# Minibinder variants against Gadus galectin

The target is galectin from Gadus.

Target sequence: MADMLVKNRPLRVGETLTITGIPKTNVQRFVVNISSGVDHALHMSVQFHGAVIYNSYQGGVWGDEVRHGGFPFKYDKLFKFTISLTLEEFLVVLSDGSEIHFPNRLGASEYKDFSFDEGVLIRSFEIN

Starting binder sequence: MTTISYDLEELKELAASGEAKAQVIDDDGNIVYLMADDDGDYFTVDAQGVIEFLDDEEVAKLL

The predicted pose of the binder on its target:
């Protein structure tokens, strides 16, 4: 069940998405998707055993997973991270300063659908 | 430069308190509120946490 969906609001090349939120107590994970239709240009899985896993989903197939950076997430505590888009990549910057360079495998110049799933309260969604 | 900020719980409170520009009852009987962001872009928000941005033609149908 989605905690929040934002539809038809483009994040364009050169823009940055800033998210703040609070993970719900004792969830196994929460998920952020940046999507085009049924495909996910970025699937960000924040797993509370201590890993953030990044992938893409295109044509019914998951791509190669990326795992890089820290884990600055705690139950019931406000987090902040940014996602910046270029034609080449999503740059994810976590609140501990970790930088994750995830390729823009779908290759679009904008993505306009976002989901937040499985156990997160989103406090702000900003594109700038 | 475009800046849009959404706090879903605040949006629900503002919509329910009369800050919505319009409201519609969908086919399932749920209330959908028309809101505007700080840049003047219009979007709908429903009780399920779905936010959807609308073009000018879609907005005109709700106003």
């Amino acid at each position: 069940m989605a905690d929040m969906l934002v539809k038809n609001r483009p994040l364009r090349v050169g823009e940055t998405l800033t998210i703040t939120g609070i993970p719900k107590t004792n969830v196994q994970r929460f998920v952020v998707n940046i999507s085009s239709g049924v495909d996910h240009a970025l699937h960000m899985s924040v797993q509370f055993h201590g890993a953030v896993i990044y992938n893409s989903y295109q044509g019914g197939v998951w791509g190669d997973e990326v795992r890089h950076g820290g884990f600055p997430f705690k139950y019931d505590k406000l987090f902040k991270f940014t996602i910046s888009l270029t034609l080449e990549e999503f740059l994810v910057v976590l609140s501990d300063g970790s930088e994750i360079h995830f390729p823009n495998r779908l290759g679009a110049s904008e993505y306009k659908d976002f989901s937040f799933d499985e156990g997160v309260l989103i406090r702000s969604f900003e594109i700038n | 430069m475009t800046t849009i900020s959404y706090d879903l719980e605040e949006l629900k409170e503002l919509a329910a308190s009369g800050e919505a520009k319009a409201q519609v009852i969908d086919d399932d009987g749920n209330i959908v509120y028309l809101m505007a962001d700080d840049d003047g872009d219009y979007f709908t928000v429903d009780a399920q946490g779905v936010i959807e941005f609308l073009d000018d033609e879609e907005v005109a149908k709700l106003l």

All structures and binding effects described here, however believable, are computed predictions rather than measurements.

## Binder strand 5 and the target's N-terminal strand

The first variant applies Gln48→Ile + Phe53→Thr to the starting binder, and predicted binding is greatly reduced. In the starting design, which serves as the baseline, binder Phe53 sits on strand 5 and rests against target Val6 and Arg9, while its backbone hydrogen-bonds to target Lys7 and Asn8. Binder Gln48, in a loop, has no steady partner. The variant cannot be placed reliably on the target. Loss of the large ring is the likelier cause, although the two swaps are not tested separately.

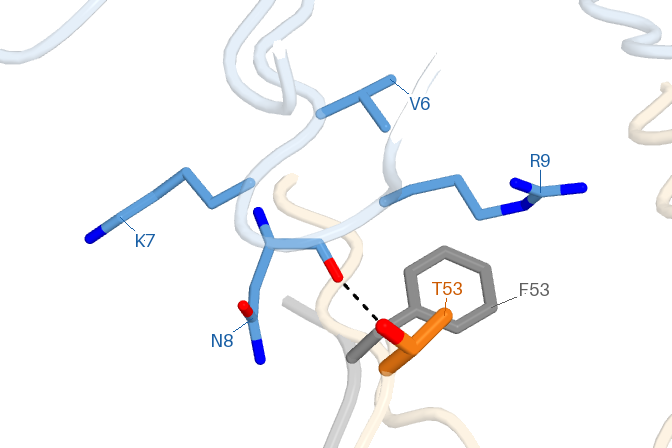
Binder swap Phe53→Thr, with the old side chain in gray, the new one in orange, and target Val6, Lys7, Asn8 and Arg9 in blue. Dashes in these pictures mark polar contacts in a single prediction; the text counts only contacts that most of the models share.

Ile51→Ala + Phe53→Glu ranks far lower than the baseline. Binder Ile51 pairs its backbone with target Leu5 and Lys7, as neighboring strands do in a β-sheet, and its side chain joins Phe53 in covering target Val6. The variant has no trustworthy bound structure. A methyl group and a carboxylate are probably poor substitutes for two bulky hydrophobic side chains around a valine.

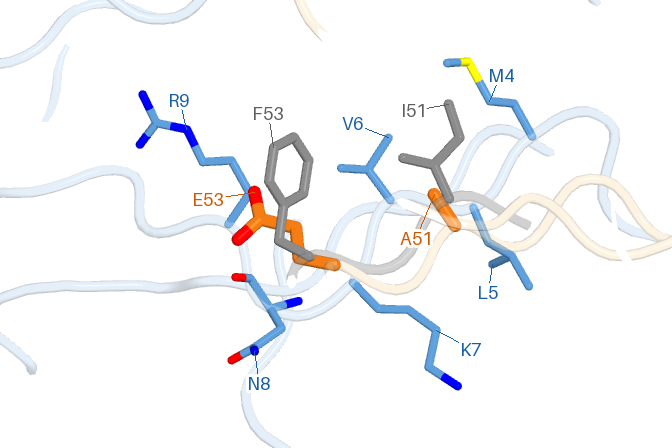
Binder swaps Ile51→Ala + Phe53→Glu beside target Met4 through Arg9, with the variant laid onto the earlier design's pose.

With Gly49→Asn, computed binding goes up, and this variant becomes the baseline. Position 49, on strand 5, makes the same backbone hydrogen bond to target Leu5 before and after. The new contacts appear elsewhere: binder Thr3 meets target Glu126, and binder Val50 meets target Lys7. Asparagine is less flexible than glycine and may steady the strand, but its own contacts here do not explain the gain.

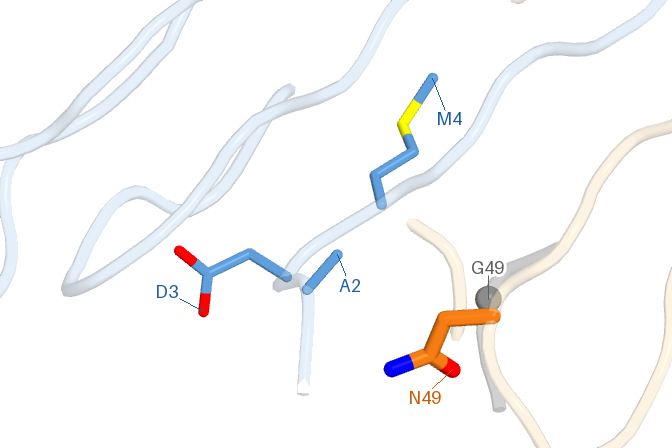
Binder swap Gly49→Asn near target Ala2, Asp3 and Met4.

## The binder's N-terminal segment and position 53

Met1→Ser + Gln48→Val is inferior by the score. Binder Met1 only grazes Ile127 and Asn128 at the target's C terminus, whereas serine settles against Asn128. Likewise, valine at binder position 48 turns a faint contact with the target's own Met1 into a firmer one. Both sites look more engaged, so the contacts leave the decline unexplained.

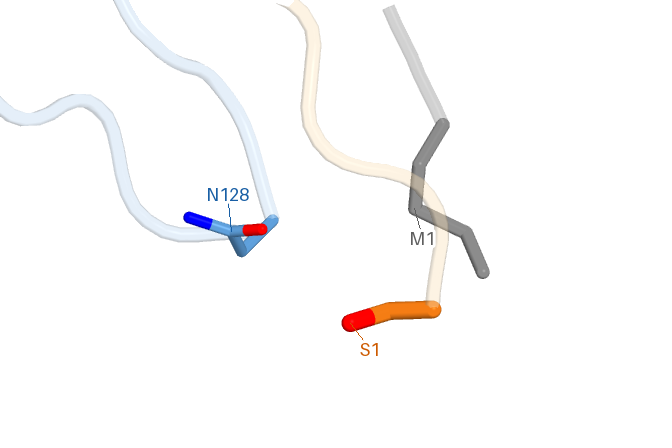
Binder swap Met1→Ser beside target Asn128, with the old binder laid onto the new pose.

For Met1→Phe + Tyr6→Gln + Phe53→His, predicted binding is reduced. The new Phe1 reaches target Arg9, Glu15 and Ile127. In the loop after binder strand 1, Tyr6 brushes target Ile122 and Arg123, and glutamine brushes only the latter. His53 retains the backbone hydrogen bonds and lies against target Asn8 and Arg9, but leaves Val6. Its smaller, more polar ring may suit that hydrophobic spot less well, though any of the three swaps could contribute.

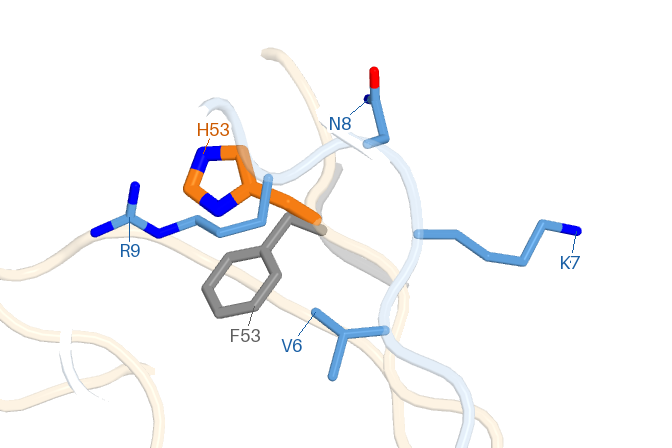
Binder swap Phe53→His with target Val6, Lys7, Asn8 and Arg9.

Met1→Lys + Ser5→Asn ranks higher, and both swaps join Asn49 in the baseline. Binder Lys1 rests on target Asn128, which methionine only skims. Loop position 5 stays in light contact with target Arg123 and Ser124. A positive charge could suit the target's chain end, close to acidic Glu126, but no salt bridge is seen and neither swap can be credited alone.

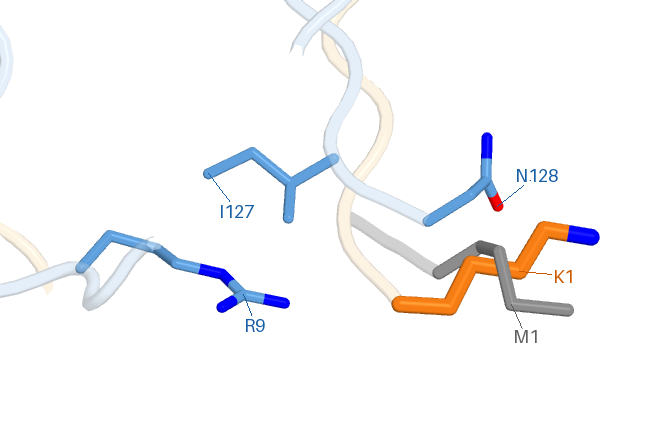
Binder swap Met1→Lys with target Arg9, Ile127 and Asn128.

Thr3→Lys + Phe53→Trp sends computed binding down. On binder strand 1, the glancing contacts of position 3 shift from target Phe125 and Glu126 to Ile127 and Asn128. Tryptophan keeps all of phenylalanine's partners, and binder Asp7 gains a backbone hydrogen bond with target Arg123. However, binder Leu8 comes away from target Met4, and binder Ile51 from target Val6. This lost hydrophobic packing may outweigh the added bond.

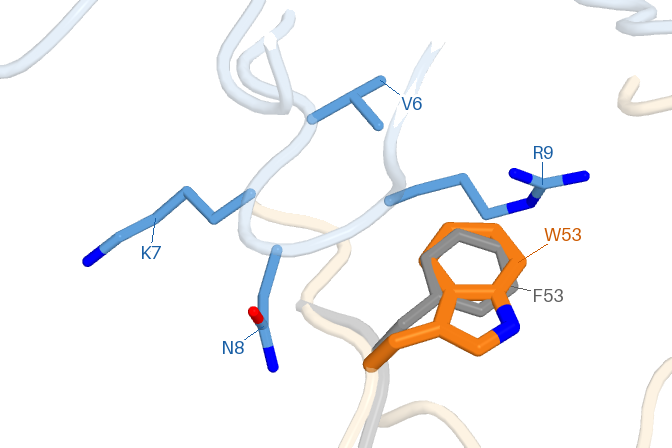
Binder swap Phe53→Trp next to target Val6, Lys7, Asn8 and Arg9.

## Binder positions 2 and 49 at the target's chain ends

Thr2→Leu + Asn49→Glu + Ile51→Val is far inferior by the score. In the current baseline, binder Thr2 hydrogen-bonds to target Arg9, leans against it, and pairs its backbone with target Ile127. Binder Asn49 now hydrogen-bonds to the backbone of target Ala2, and binder Ile51 covers target Met4 and Val6. No dependable complex emerges for the variant. Leucine lacks the hydroxyl, glutamate lacks the amide and valine is shorter than isoleucine, so each swap could share the blame.

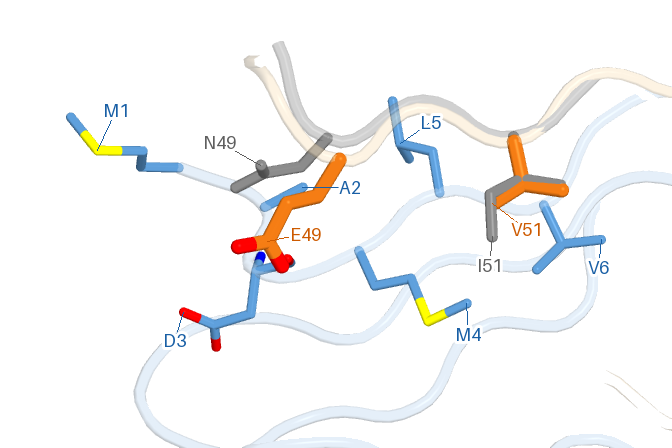
Binder swaps Asn49→Glu + Ile51→Val along target Met1 through Val6.

Asn49→Met, made alone, ranks lower. Methionine preserves the backbone pairing with target Leu5 and touches target Met4, but gives up the hydrogen bond to target Ala2. Meanwhile binder Leu8 loses Met4, and binder Ile4 gains contact with target Phe125. The result suggests that a side chain able to donate a hydrogen bond is worth more at position 49 than extra hydrophobic surface.

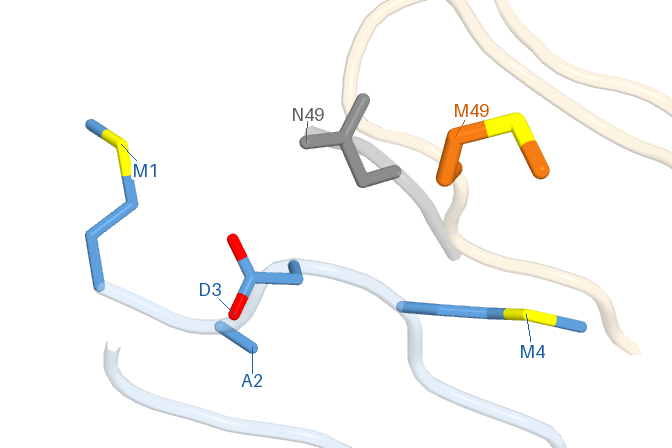
Binder swap Asn49→Met with target Met1, Ala2, Asp3 and Met4.

With the single swap Thr2→Glu, predicted binding is reduced. An acid near target Arg9 might be expected to form a salt bridge, yet the glutamate merely grazes target Glu126. Threonine's contacts with Arg9 disappear, along with its backbone bond to target Ile127. Threonine's β-branched shape favors strands, so losing it may loosen the pairing, and repulsion from Glu126 could add to the cost.

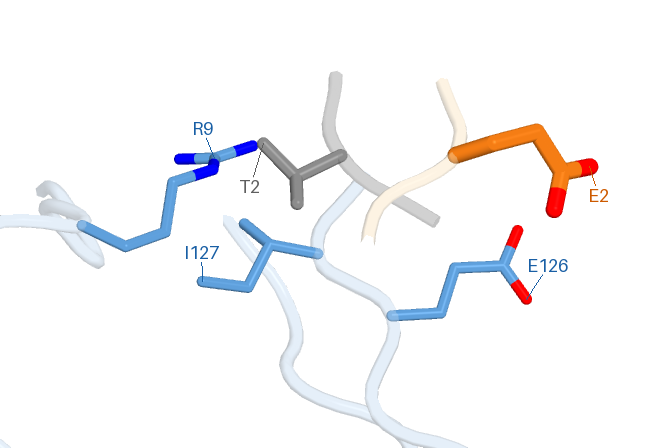
Binder swap Thr2→Glu among target Arg9, Glu126 and Ile127.

Thr2→Tyr + Thr3→His + Leu8→Phe makes computed binding go down. Tyr2 keeps the backbone bond to target Ile127 and still lies against target Arg9, but no longer hydrogen-bonds to it. His3 sits more firmly on target Glu126 than threonine does. In binder helix 1, Phe8 finds no lasting partner, whereas leucine touches target Met4. The losses at positions 2 and 8 are both plausible causes.

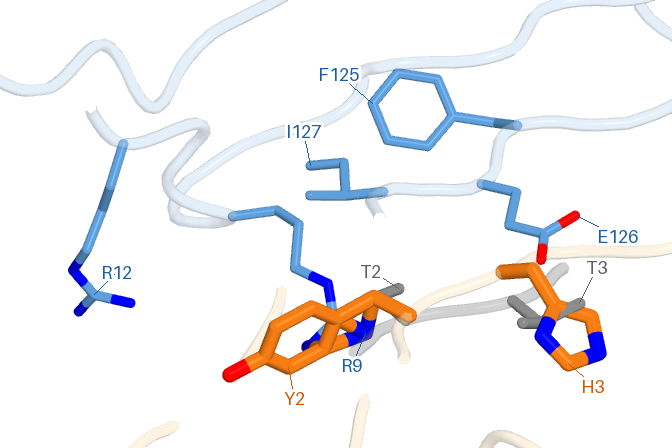
Binder swaps Thr2→Tyr + Thr3→His with target Arg9, Arg12, Phe125, Glu126 and Ile127.

## Binder strand 1 and the target's C-terminal strand

With Thr3→Ser + Asp7→Thr + Asp41→Asn, predicted binding is greatly improved, and all three swaps enter the baseline. In the loop, Asp7 touches target Leu121, while threonine reaches both Leu121 and Arg123. Neighboring binder Tyr6 gains a backbone hydrogen bond with Arg123, and binder Asn49 gains contact with target Met1. Position 3 still only skims target Phe125 and Glu126, and position 41, on strand 4, has no steady target contact in either form. Threonine at 7 may help extend the strand pairing into the loop, but this variant does not isolate its effect.

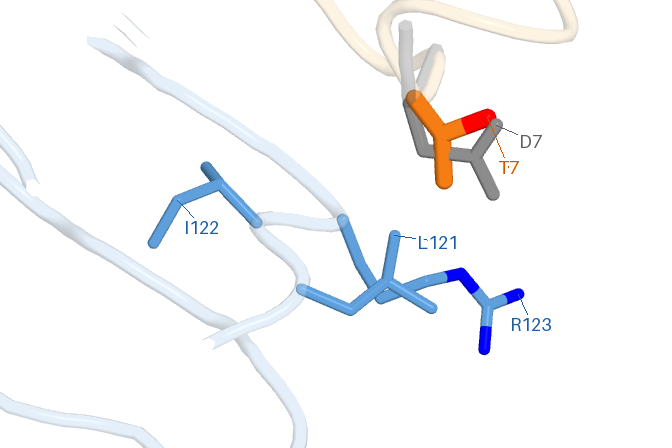
Binder swap Asp7→Thr beside target Leu121, Ile122 and Arg123.

The reversal Ser3→Thr leaves predicted binding essentially unchanged, and the baseline keeps serine. Either side chain lightly touches target Phe125 and Glu126, and binder Asn49 loses its contact with target Met1 at no evident cost. The preceding gain therefore probably comes from Asp7→Thr, Asp41→Asn or both.

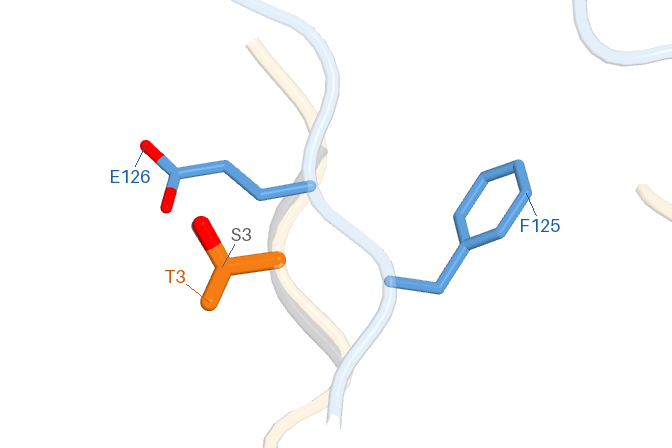
Binder swap Ser3→Thr beside target Phe125 and Glu126.

## Binder strand 5 and the loop after strand 1

Thr7→Pro + Asn49→Gly + Val50→Thr ranks much lower. Proline only brushes target Leu121 through Arg123, and binder Tyr6 loses its backbone bond to Arg123, perhaps because the proline ring constrains the loop. Gly49 loses target Met1 and the hydrogen bonds to Ala2 and Leu5, staying just within reach of Leu5. Thr50 keeps valine's contacts with target Leu5 and Lys7. The large drop may reflect fraying along both target strands at once.

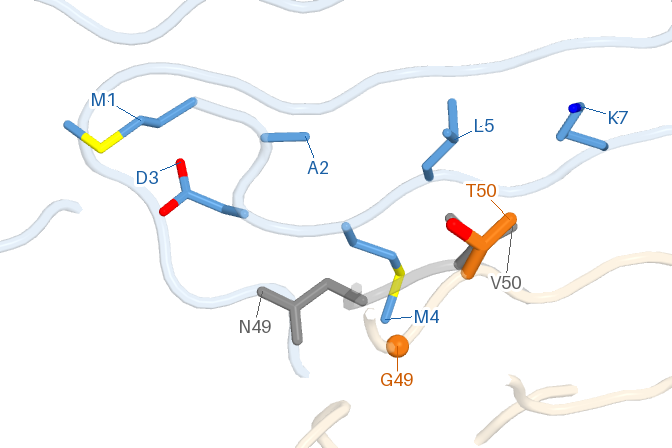
Binder swaps Asn49→Gly + Val50→Thr with target Met1 through Leu5 and Lys7.

Asn49→Asp + Glu52→Phe is inferior to the baseline by the score. Aspartate resembles asparagine in shape, but its charged side chain cannot donate a hydrogen bond, and it may be repelled by target Asp3. It loses target Met1 and the bonds to Ala2 and Leu5, retaining only a faint touch on Leu5. Phe52 adds target Asn8 to glutamate's contact with Lys7, while binder Leu8 leaves target Met4. The contacts point toward position 49, without clearing the other swap.

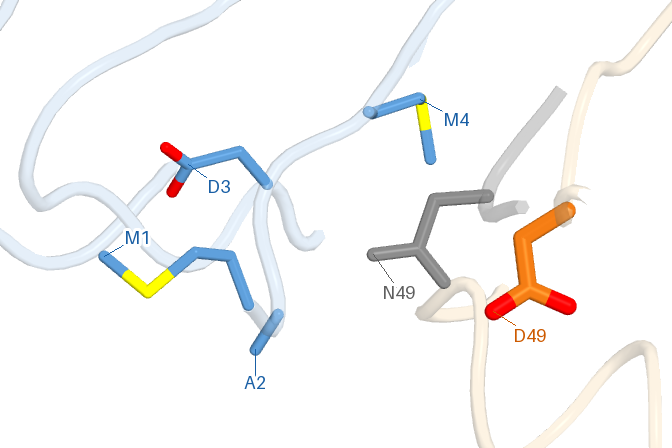
Binder swap Asn49→Asp near target Met1, Ala2, Asp3 and Met4.

For Ser3→Leu + Thr7→Val + Phe53→Ile, computed binding goes down sharply. The bound arrangement is too uncertain for new contacts to be read. The swaps remove a hydroxyl near target Glu126, another near target Arg123, and the ring over target Val6 and Arg9. Isoleucine is hydrophobic but offers no flat face, which may matter here, although Phe53 is never swapped alone.

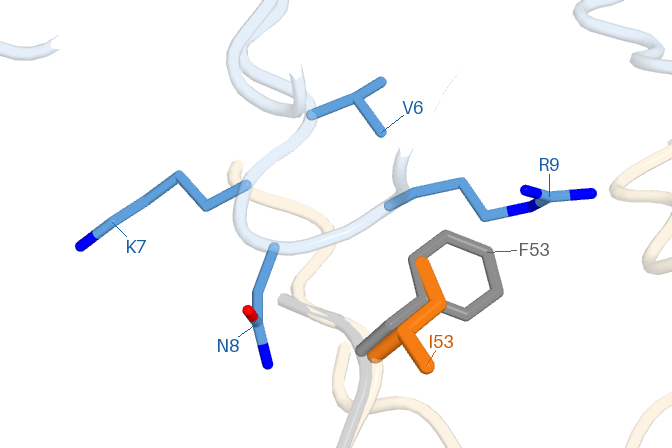
Binder swap Phe53→Ile with target Val6, Lys7, Asn8 and Arg9.

Tyr6→Glu + Asn49→Val ranks far lower than the baseline. Glu6 loses tyrosine's backbone bond with target Arg123 and only skims Ile122 and Arg123. Val49 stays paired with target Leu5 and nestles against Ala2, Asp3 and Leu5, but lacks the hydrogen bond to Ala2. Binder Leu8 again parts from target Met4. The added packing apparently cannot make up for these losses.

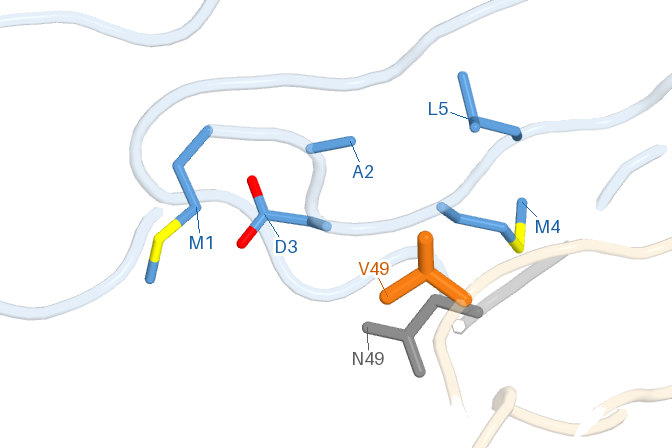
Binder swap Asn49→Val along target Met1 through Leu5.

## The whole interface

The best design carries Met1→Lys + Thr3→Ser + Ser5→Asn + Asp7→Thr + Asp41→Asn + Gly49→Asn. It ranks far higher than the start, and its interface is predicted with confidence.

Final binder sequence: KTSINYTLEELKELAASGEAKAQVIDDDGNIVYLMADDDGNYFTVDAQNVIEFLDDEEVAKLL

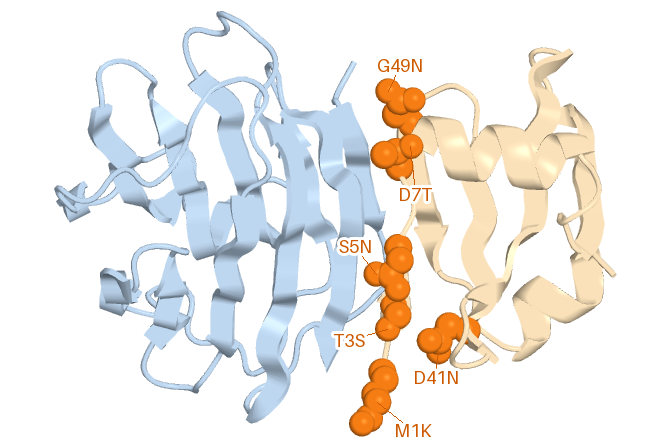
The whole final complex, with the target in pale blue, the binder in pale orange, and side chains that differ from the start as orange spheres.

The predictions favor a binder that pairs its backbone with both terminal strands of this galectin. Binder positions 49, 51 and 53 bond to target Leu5 and Lys7, while positions 2, 4 and 6 bond to target Ile127, Phe125 and Arg123. Hydrophobic side chains complete the fit, with binder Leu8, Ile51 and Phe53 covering target Met4 and Val6.

Among polar side chains, the predictions favor asparagine at binder position 49, for the backbone of target Ala2, and threonine at 2, for target Arg9. Single swaps support both choices. Lysine at 1 and threonine at 7 are supported only in combination with other swaps, and position 3 accepts serine or threonine.

They disfavor glycine or methionine at 49 and glutamate at 2. Combined swaps also argue against an acid or valine at 49, a smaller residue at 51, any tested replacement of Phe53, and loop changes that break the backbone bond to target Arg123.